User: The target is a lyase, possibly just one domain of it.
Target sequence: MDPIGLTVGPDQALWVAELSGDRIDRVALDGTVGHHPVSRGVGAQGIVAAADGKLWFTESRASRVGRLDPASGQVQEDAVATGAWPDQIAAGQDGSVWVSEYNSDRMGRVM
Starting binder: SIDEEYPKSNDEKYKYFMSQYKKQSLKAVELLVKIYSVSTLPKELRDNALRGAANIFKALGMEKERKEFISLIGS

Co-folded model of the target and the binder:
């Protein structure tokens, strides 16, 4: 297990990006663990709960940003700049979602 | 797709980003400490909570806290 990204979800559970397992995990305080697979090799790293009620996460190796609906488990993915390595992700108080890039001096808004 | 891009250095937007990133990360540490403290949860889960917190501290450059949490694993 390599829990490289962690956030408190809108459901007050812990949501974990699992780099080596290519999945997003939900950990409840009662010890219940749920697994949400993502595509192999994407390199899931940062994760944050956003104002839209979804978990937004970076897929660093794949140069993508994903969002997971915690109710349905459905995942949507969007590309960022080719060759970028999005790693850190944060939600602004205005409902925006931002990512930083490990391999550049850039950051960007993705929502 | 990315709507807007900015440089990280000395940018007001990057400072705001890092402030929010730290705030959300430390909230996750609070929950991880709570998981660790529940003695009836499986030891593997409680140890993974410590690893998660240590990874957050590493990402925030809080090396003293990272080492402290790593030292608790397995105890």
């Amino acid at each position: 297990m390599d829990p490289i990204g962690l956030t408190v979800g809108p459901d007050q559970a812990l949501w974990v990006a699992e780099l080596s397992g290519d999945r997003i995990d939900r950990v409840a305080l009662d010890g219940t663990v749920g697994h949400h697979p993502v595509s192999r090799g994407v390199g899931a790293q940062g994760i944050v709960a956003a104002a839209d009620g979804k978990l937004w996460f970076t897929e660093s190796r794949a140069s993508r940003v994903g969002r997971l609906d915690p109710a349905s488990g459905q995942v949507q993915e969007d590309a960022v700049a080719t060759g970028a390595w999005p790693d850190q992700i944060a939600a602004g108080q205005d409902g925006s979602v931002w990512v930083s890039e490990y391999n550049s001096d850039r950051m960007g808004r993705v929502m | 797709s990315i709507d807007e891009e900015y440089p990280k250095s000395n940018d007001e937007k990057y400072k705001y980003f890092m402030s929010q990133y730290k705030k959300q990360s430390l909230k996750a540490v609070e929950l991880l400490v709570k998981i660790y403290s529940v003695s009836t949860l499986p030891k593997e889960l409680r140890d993974n909570a410590l690893r998660g917190a240590a990874n957050i501290f590493k990402a925030l450059g809080m090396e003293k806290e990272r080492k402290e949490f790593i030292s608790l694993i397995g105890s």

Model: Every structure and binding outcome here is computed from a model, not measured.

User: Could D to H at position 3 and K to E at position 8 give the binder a tighter hold?

Model: No, the predicted hold stays similar, so the starting binder remains the template, the best design so far. H3 loses the backbone hydrogen bond and salt bridge to target R109, and E8 lets go of target E101 and S104 to R106. The contacts don't explain why this costs so little.

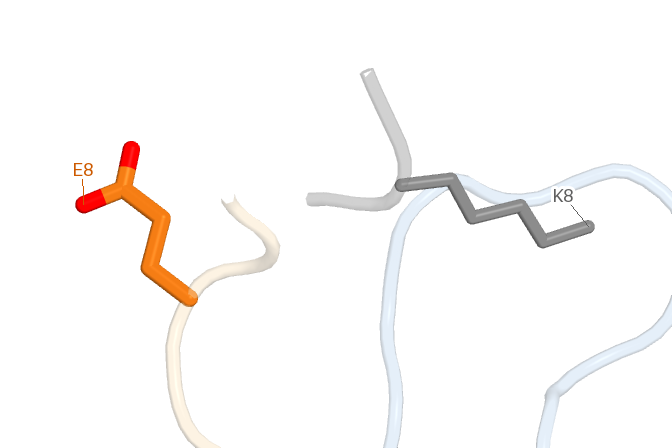
K to E at binder position 8, with the old binder overlaid on the new pose: old side chain gray, new orange, and no target residue (blue) near enough to draw. Throughout, dashed lines are the polar contacts of just the one model drawn; only those that persist from model to model count as bonds in the text.

User: What's the verdict on Y to F at position 6, T to E at 40 and N to S at 48?

Model: Favourable: predicted binding improves, and this becomes the template. On the binder's strand, F6 keeps tyrosine's contact with target W98 and backbone bond to M107, and adds packing against M107. S48 trades contact with target M1 for a hydrogen bond to E18, while position 40 stays off the interface. No substitution earns the credit alone.

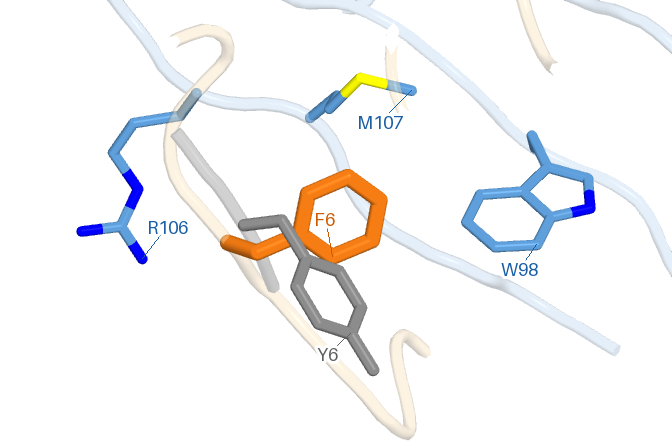
Y to F at position 6, beside target W98, R106 and M107.

User: Do D to I at position 3 and M to R at 18 tend to improve or spoil binding?

Model: Neither, as modelled. I3 keeps the backbone bond to target R109 and adds packing against R109 and M111. R18 hydrogen-bonds to target Q88, which methionine only grazed. The additions bring no clear gain, and the template stays.

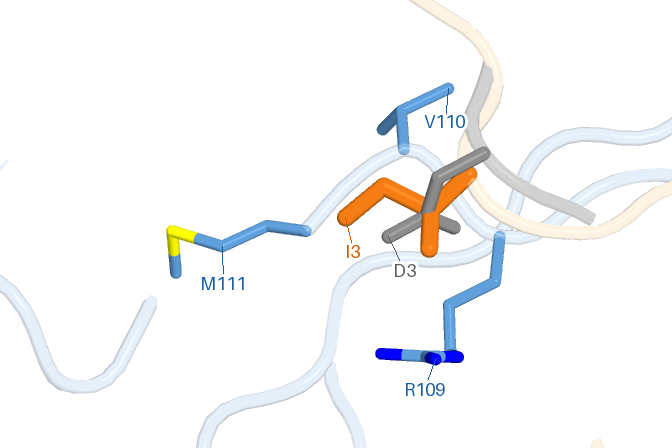
D to I at position 3, beside target R109, V110 and M111.

User: Say we engineer K to F at position 8, Y to V at 16 and A to F at 53. Gain, loss or no real change?

Model: A large predicted loss. F8 packs along the target but drops lysine's hydrogen bonds to the E101 and S104 backbone. V16 loses tyrosine's contacts with target G92 and Q93. F53, like alanine, hardly reaches target L6, so its bulk may instead crowd the binder's own helices.

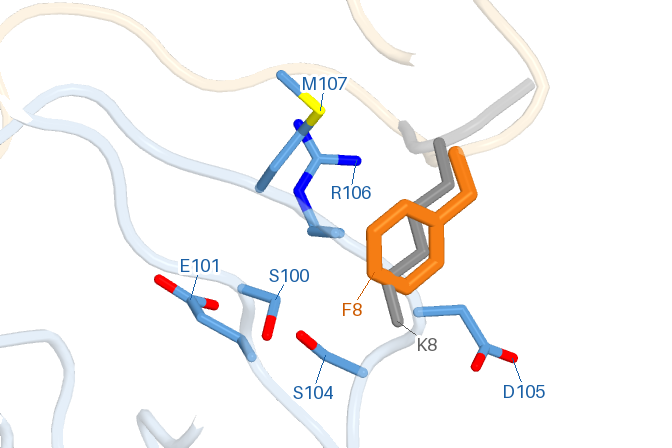
K to F at position 8, beside target E101, S104 and D105.

User: Is F to Y at position 6, with D to N at 47 and S to D at 48, predicted to improve on the template?

Model: No, roughly equal. Y6 gives up side-chain packing on target M107, D48 swaps target E18 for M1, and position 47 makes no steady contact. Either aromatic ring seems acceptable at position 6, though the template keeps F.

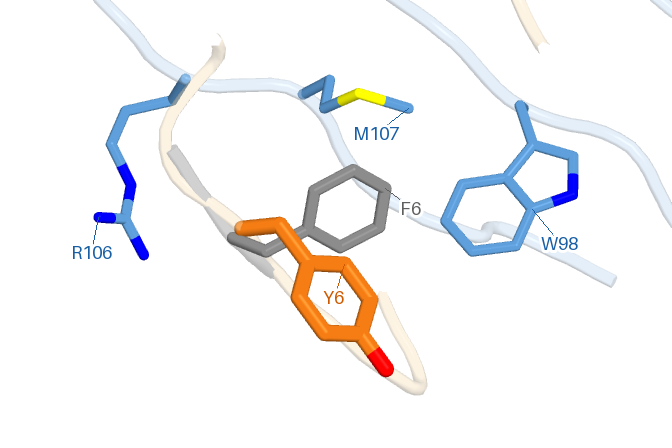
F to Y at position 6, beside target W98, R106 and M107.

User: With Y to T at position 16, A to Y at 28 and S to K at 39, is binding tightened or loosened?

Model: Greatly loosened in the prediction, with no reliable pose to interpret. In the template, Y16 meets target G92 and Q93, S39 bonds to the L29 to G31 backbone, and A28 rests against target L6 and T7, where tyrosine may not fit.

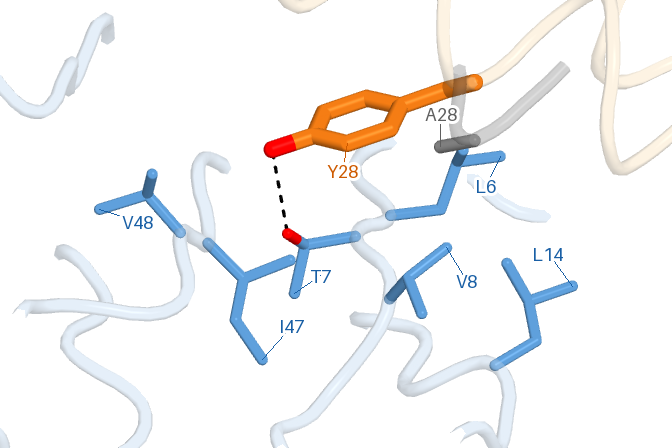
A to Y at position 28, near target L6, T7 and V8.

User: Could D to I at position 3 and E to F at 5 tighten the hold?

Model: Yes, a tighter predicted hold, making this the template. F5 gives up a salt bridge to target R106, but removes a negative charge near E101 and packs against T82 and R106. I3 exchanges its backbone bond to target R109 for packing on V80, G108 and V110. Since I3 brought no gain alongside R18, F5 or the pairing may be responsible.

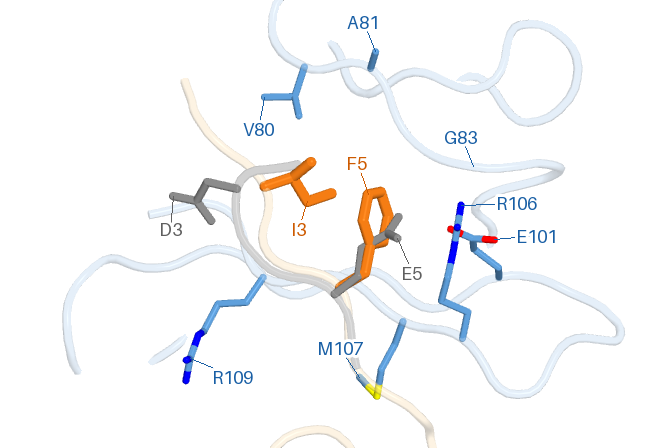
E to F at position 5 and D to I at 3, near target V80, E101 and R106.

User: What's the verdict on K to R at position 8 and G to S at 52?

Model: Unfavourable, with weaker predicted binding. R8 keeps lysine's hydrogen bonds but loses packing on target S104, R106 and M107. S52 gains contact with target I4, which glycine only brushed. Preserving the charge and adding a contact doesn't suffice here.

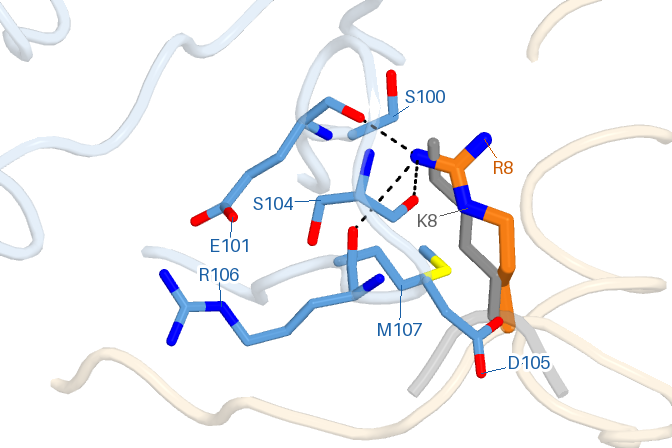
K to R at position 8, beside target S104, D105 and R106.

User: Do K to D at position 43, R to K at 51 and R to L at 66 tend to improve or spoil binding?

Model: They are predicted to spoil it. The shorter K51 leaves target I4 for D2. Positions 43 and 66 have no steady target contact before or after, so any effect from them is probably indirect.

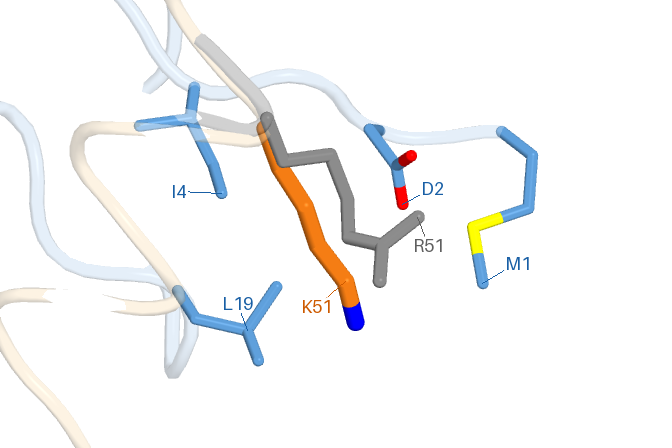
R to K at position 51, near target D2 and I4.

User: Say we engineer E to R at position 4, F to T at 6 and Y to L at 21. Gain, loss or no change?

Model: A predicted loss. R4 abandons its backbone bond and salt bridge to target R109, pairing with E101 but approaching the positive R106. T6 leaves target W98 and M107 for D105, while L21 retains contact with Q88. The binder's strand appears to slip out of alignment.

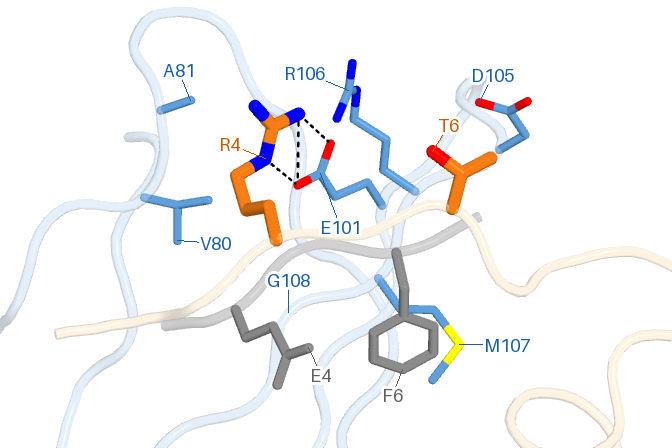
F to T at position 6 and E to R at 4, near target E101, D105 and R106.

User: Is E to V at position 4, with K to R at 8 and Y to H at 16, predicted to be an improvement?

Model: No, a step backward. V4 loses both bonds to target R109, and R8 retains only packing on D105. H16 touches target Q93 without tyrosine's hydrogen bond or its packing on G92 and W98. Any of these losses could contribute.

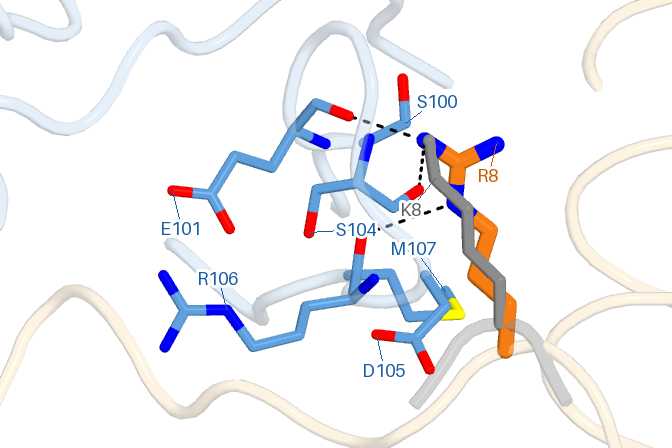
K to R at position 8, near target E101, D105 and R106.

User: With I to V at position 35 and A to R at 49, is binding tightened or loosened?

Model: Loosened, going by the model. On the first helix, I35 covers target L14, V27, A28 and L29, whereas the smaller valine reaches only L29. R49, replacing an alanine that skims target L6, gains V16 and salt bridges to E18 and D25. These apparently don't offset the lost hydrophobic packing.

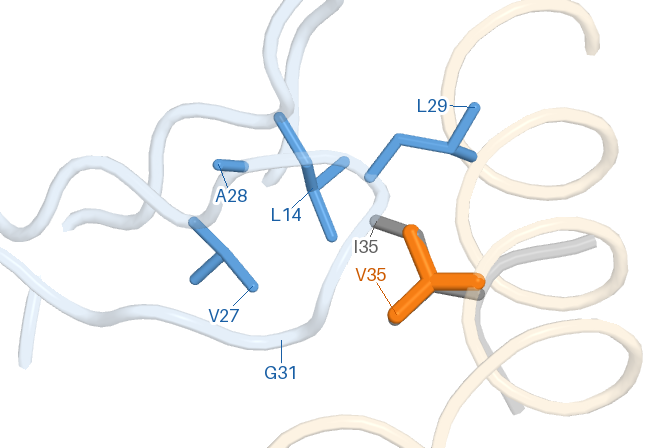
I to V at position 35, near target L14, V27 and L29.

User: Could E to G at position 4, F to V at 6 and A to R at 49 tighten the hold?

Model: No, a looser predicted hold. Both backbone bonds survive, but G4 cannot form the salt bridge to target R109, and V6 misses G108 and R109. R49 again pairs with target E18 and D25, but also approaches the like-charged R23.

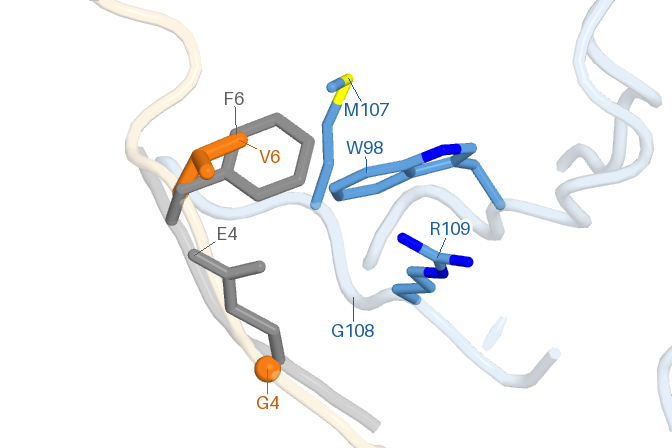
F to V at position 6 and E to G at 4, beside target W98, M107 and R109.

User: What's the verdict on F to A at position 6, K to E at 13 and L to M at 41?

Model: Unfavourable: predicted binding weakens. A6 keeps only its backbone bond to target M107. E13 removes a positive charge near target R109 but loses W98, and M41 keeps target V27 while losing G31. Leaving the W98 indole less covered is a plausible cost.

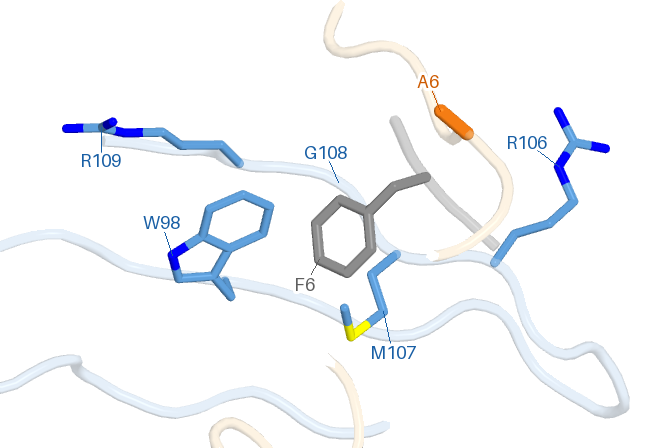
F to A at position 6, near target W98, M107 and R109.

User: Do F to I at position 6, L to A at 32 and A to L at 53 tend to improve or spoil binding?

Model: They spoil it badly, as modelled. I6 holds target W98 and M107 but loses G108 and R109. A32 still touches target L14, and L53 still hardly meets target L6. These modest changes don't explain the size of the drop; disturbed packing within the binder might.

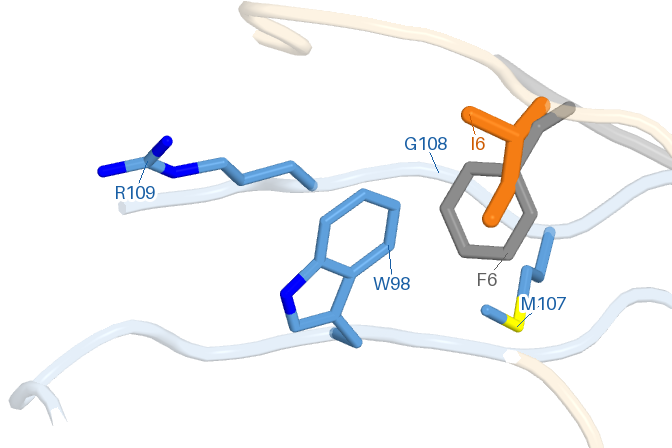
F to I at position 6, beside target W98, M107 and G108.

User: Say we engineer S to A at position 1 and E to S at 4. Gain, loss or no change?

Model: A predicted loss. Position 1 only skims the target either way. S4 keeps the backbone bond to target R109 but loses the salt bridge, suggesting that the acidic side chain helps in this template.

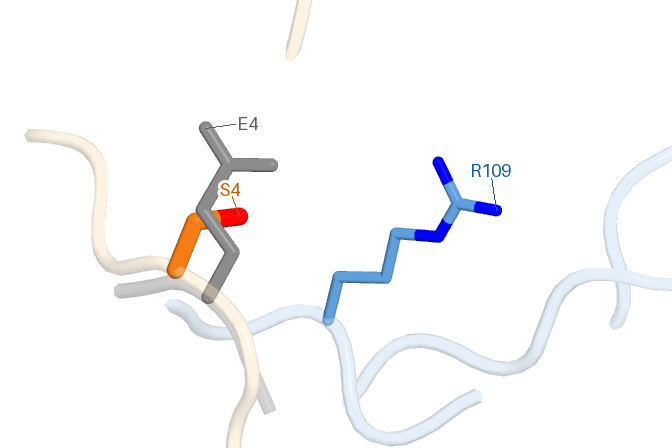
E to S at position 4, beside target R109.

User: Is S to N at position 1, with I to W at 2 and I to T at 3, predicted to be an improvement?

Model: No, a step backward. N1 remains peripheral. W2 loses the backbone bond to target M111 and takes over the V80, G108 and V110 patch from position 3, where threonine now bonds to target R109. This rearrangement may explain why binder F5 and F6 also lose packing.

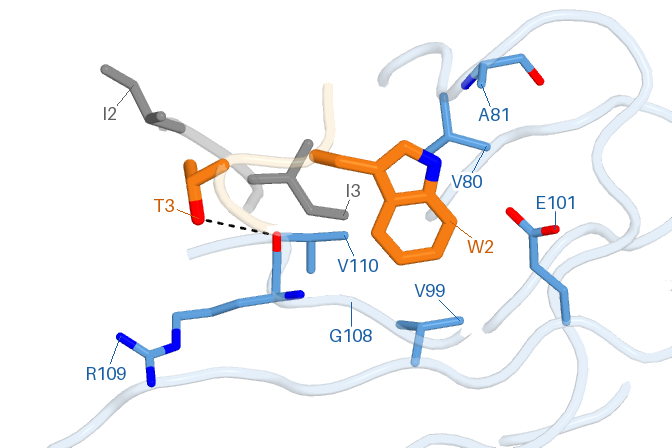
I to W at position 2 and I to T at 3, with the old binder overlaid on the new pose, near target V80, R109 and V110.

User: With F to I at position 5 and A to E at 53, is binding tightened or loosened?

Model: Loosened, by the prediction. I5 loses the ring's packing on target T82 and R106, so hydrophobicity alone may not suffice. E53 gains no target contact and may put a charge in a cramped spot.

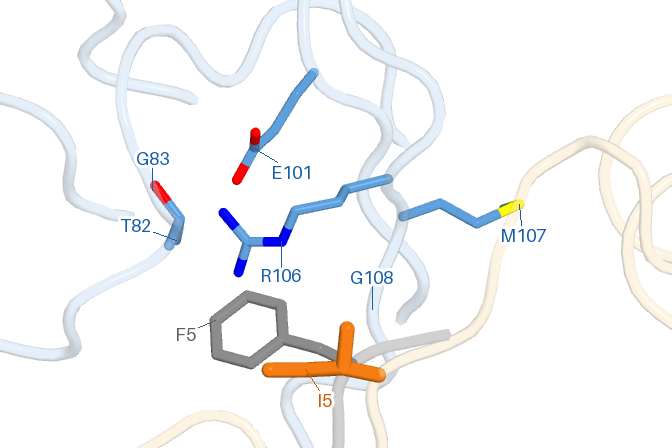
F to I at position 5, near target T82, E101 and R106.

User: Could Y to F at position 16, D to E at 47 and G to A at 52 tighten the hold?

Model: No, a looser predicted hold. F16 still packs on target G92 and W98 but, lacking the hydroxyl, loses the hydrogen bond to the Q93 backbone. Position 47 stays off the interface, and position 52 only brushes the target. The missing bond is a plausible cause, though it isn't isolated.

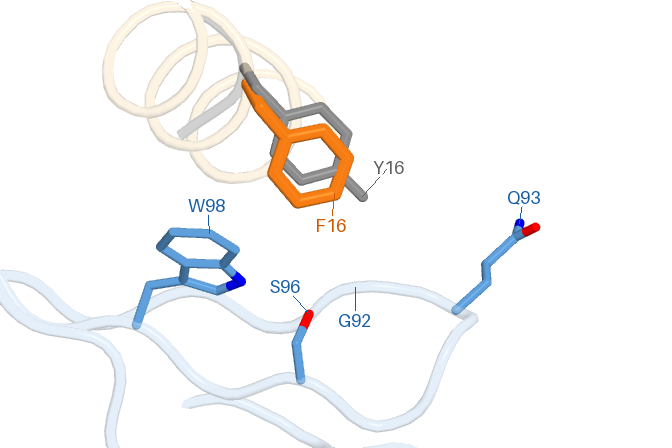
Y to F at position 16, beside target G92, Q93 and W98.

User: Which design comes out best, and what does this target want?

Model: The template carrying I3, F5, F6, E40 and S48, predicted to bind far better than the starting design: SIIEFFPKSNDEKYKYFMSQYKKQSLKAVELLVKIYSVSELPKELRDSALRGAANIFKALGMEKERKEFISLIGS

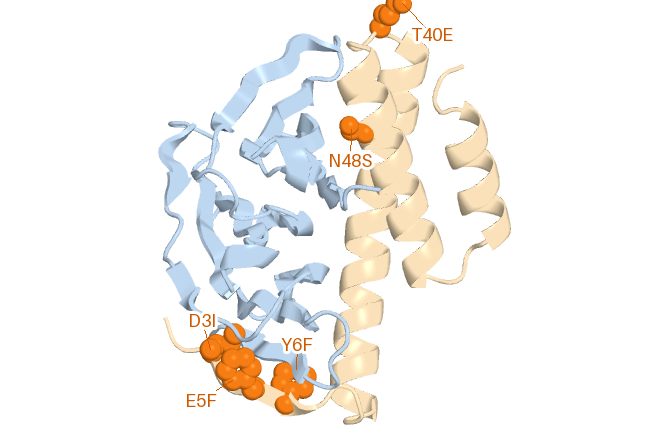
The final complex, target pale blue and binder pale orange, with side chains that differ from the start as orange spheres.

Model: The predictions favor a binder strand paired with target M107 to M111, carrying hydrophobic I3 against V80 and V110, acidic E4 against R109, and aromatic rings at position 5, by T82 and R106, and position 6, by W98 and M107. Lysine fits position 8, although one variant tolerates glutamate.

On the first helix, they favor Y16 with its hydroxyl at the target Q93 backbone, small A28 against target L6 and T7, and I35 covering target L14, V27 and L29. Binder F17 and L31 also pack broadly but are never varied.

Variants fare worse when they shrink positions 6, 16 or 35, remove the acid at 4, or enlarge 28, 52 or 53, and added salt bridges at 49 don't rescue them. Because the substitutions always come in groups, each single-position preference remains an inference.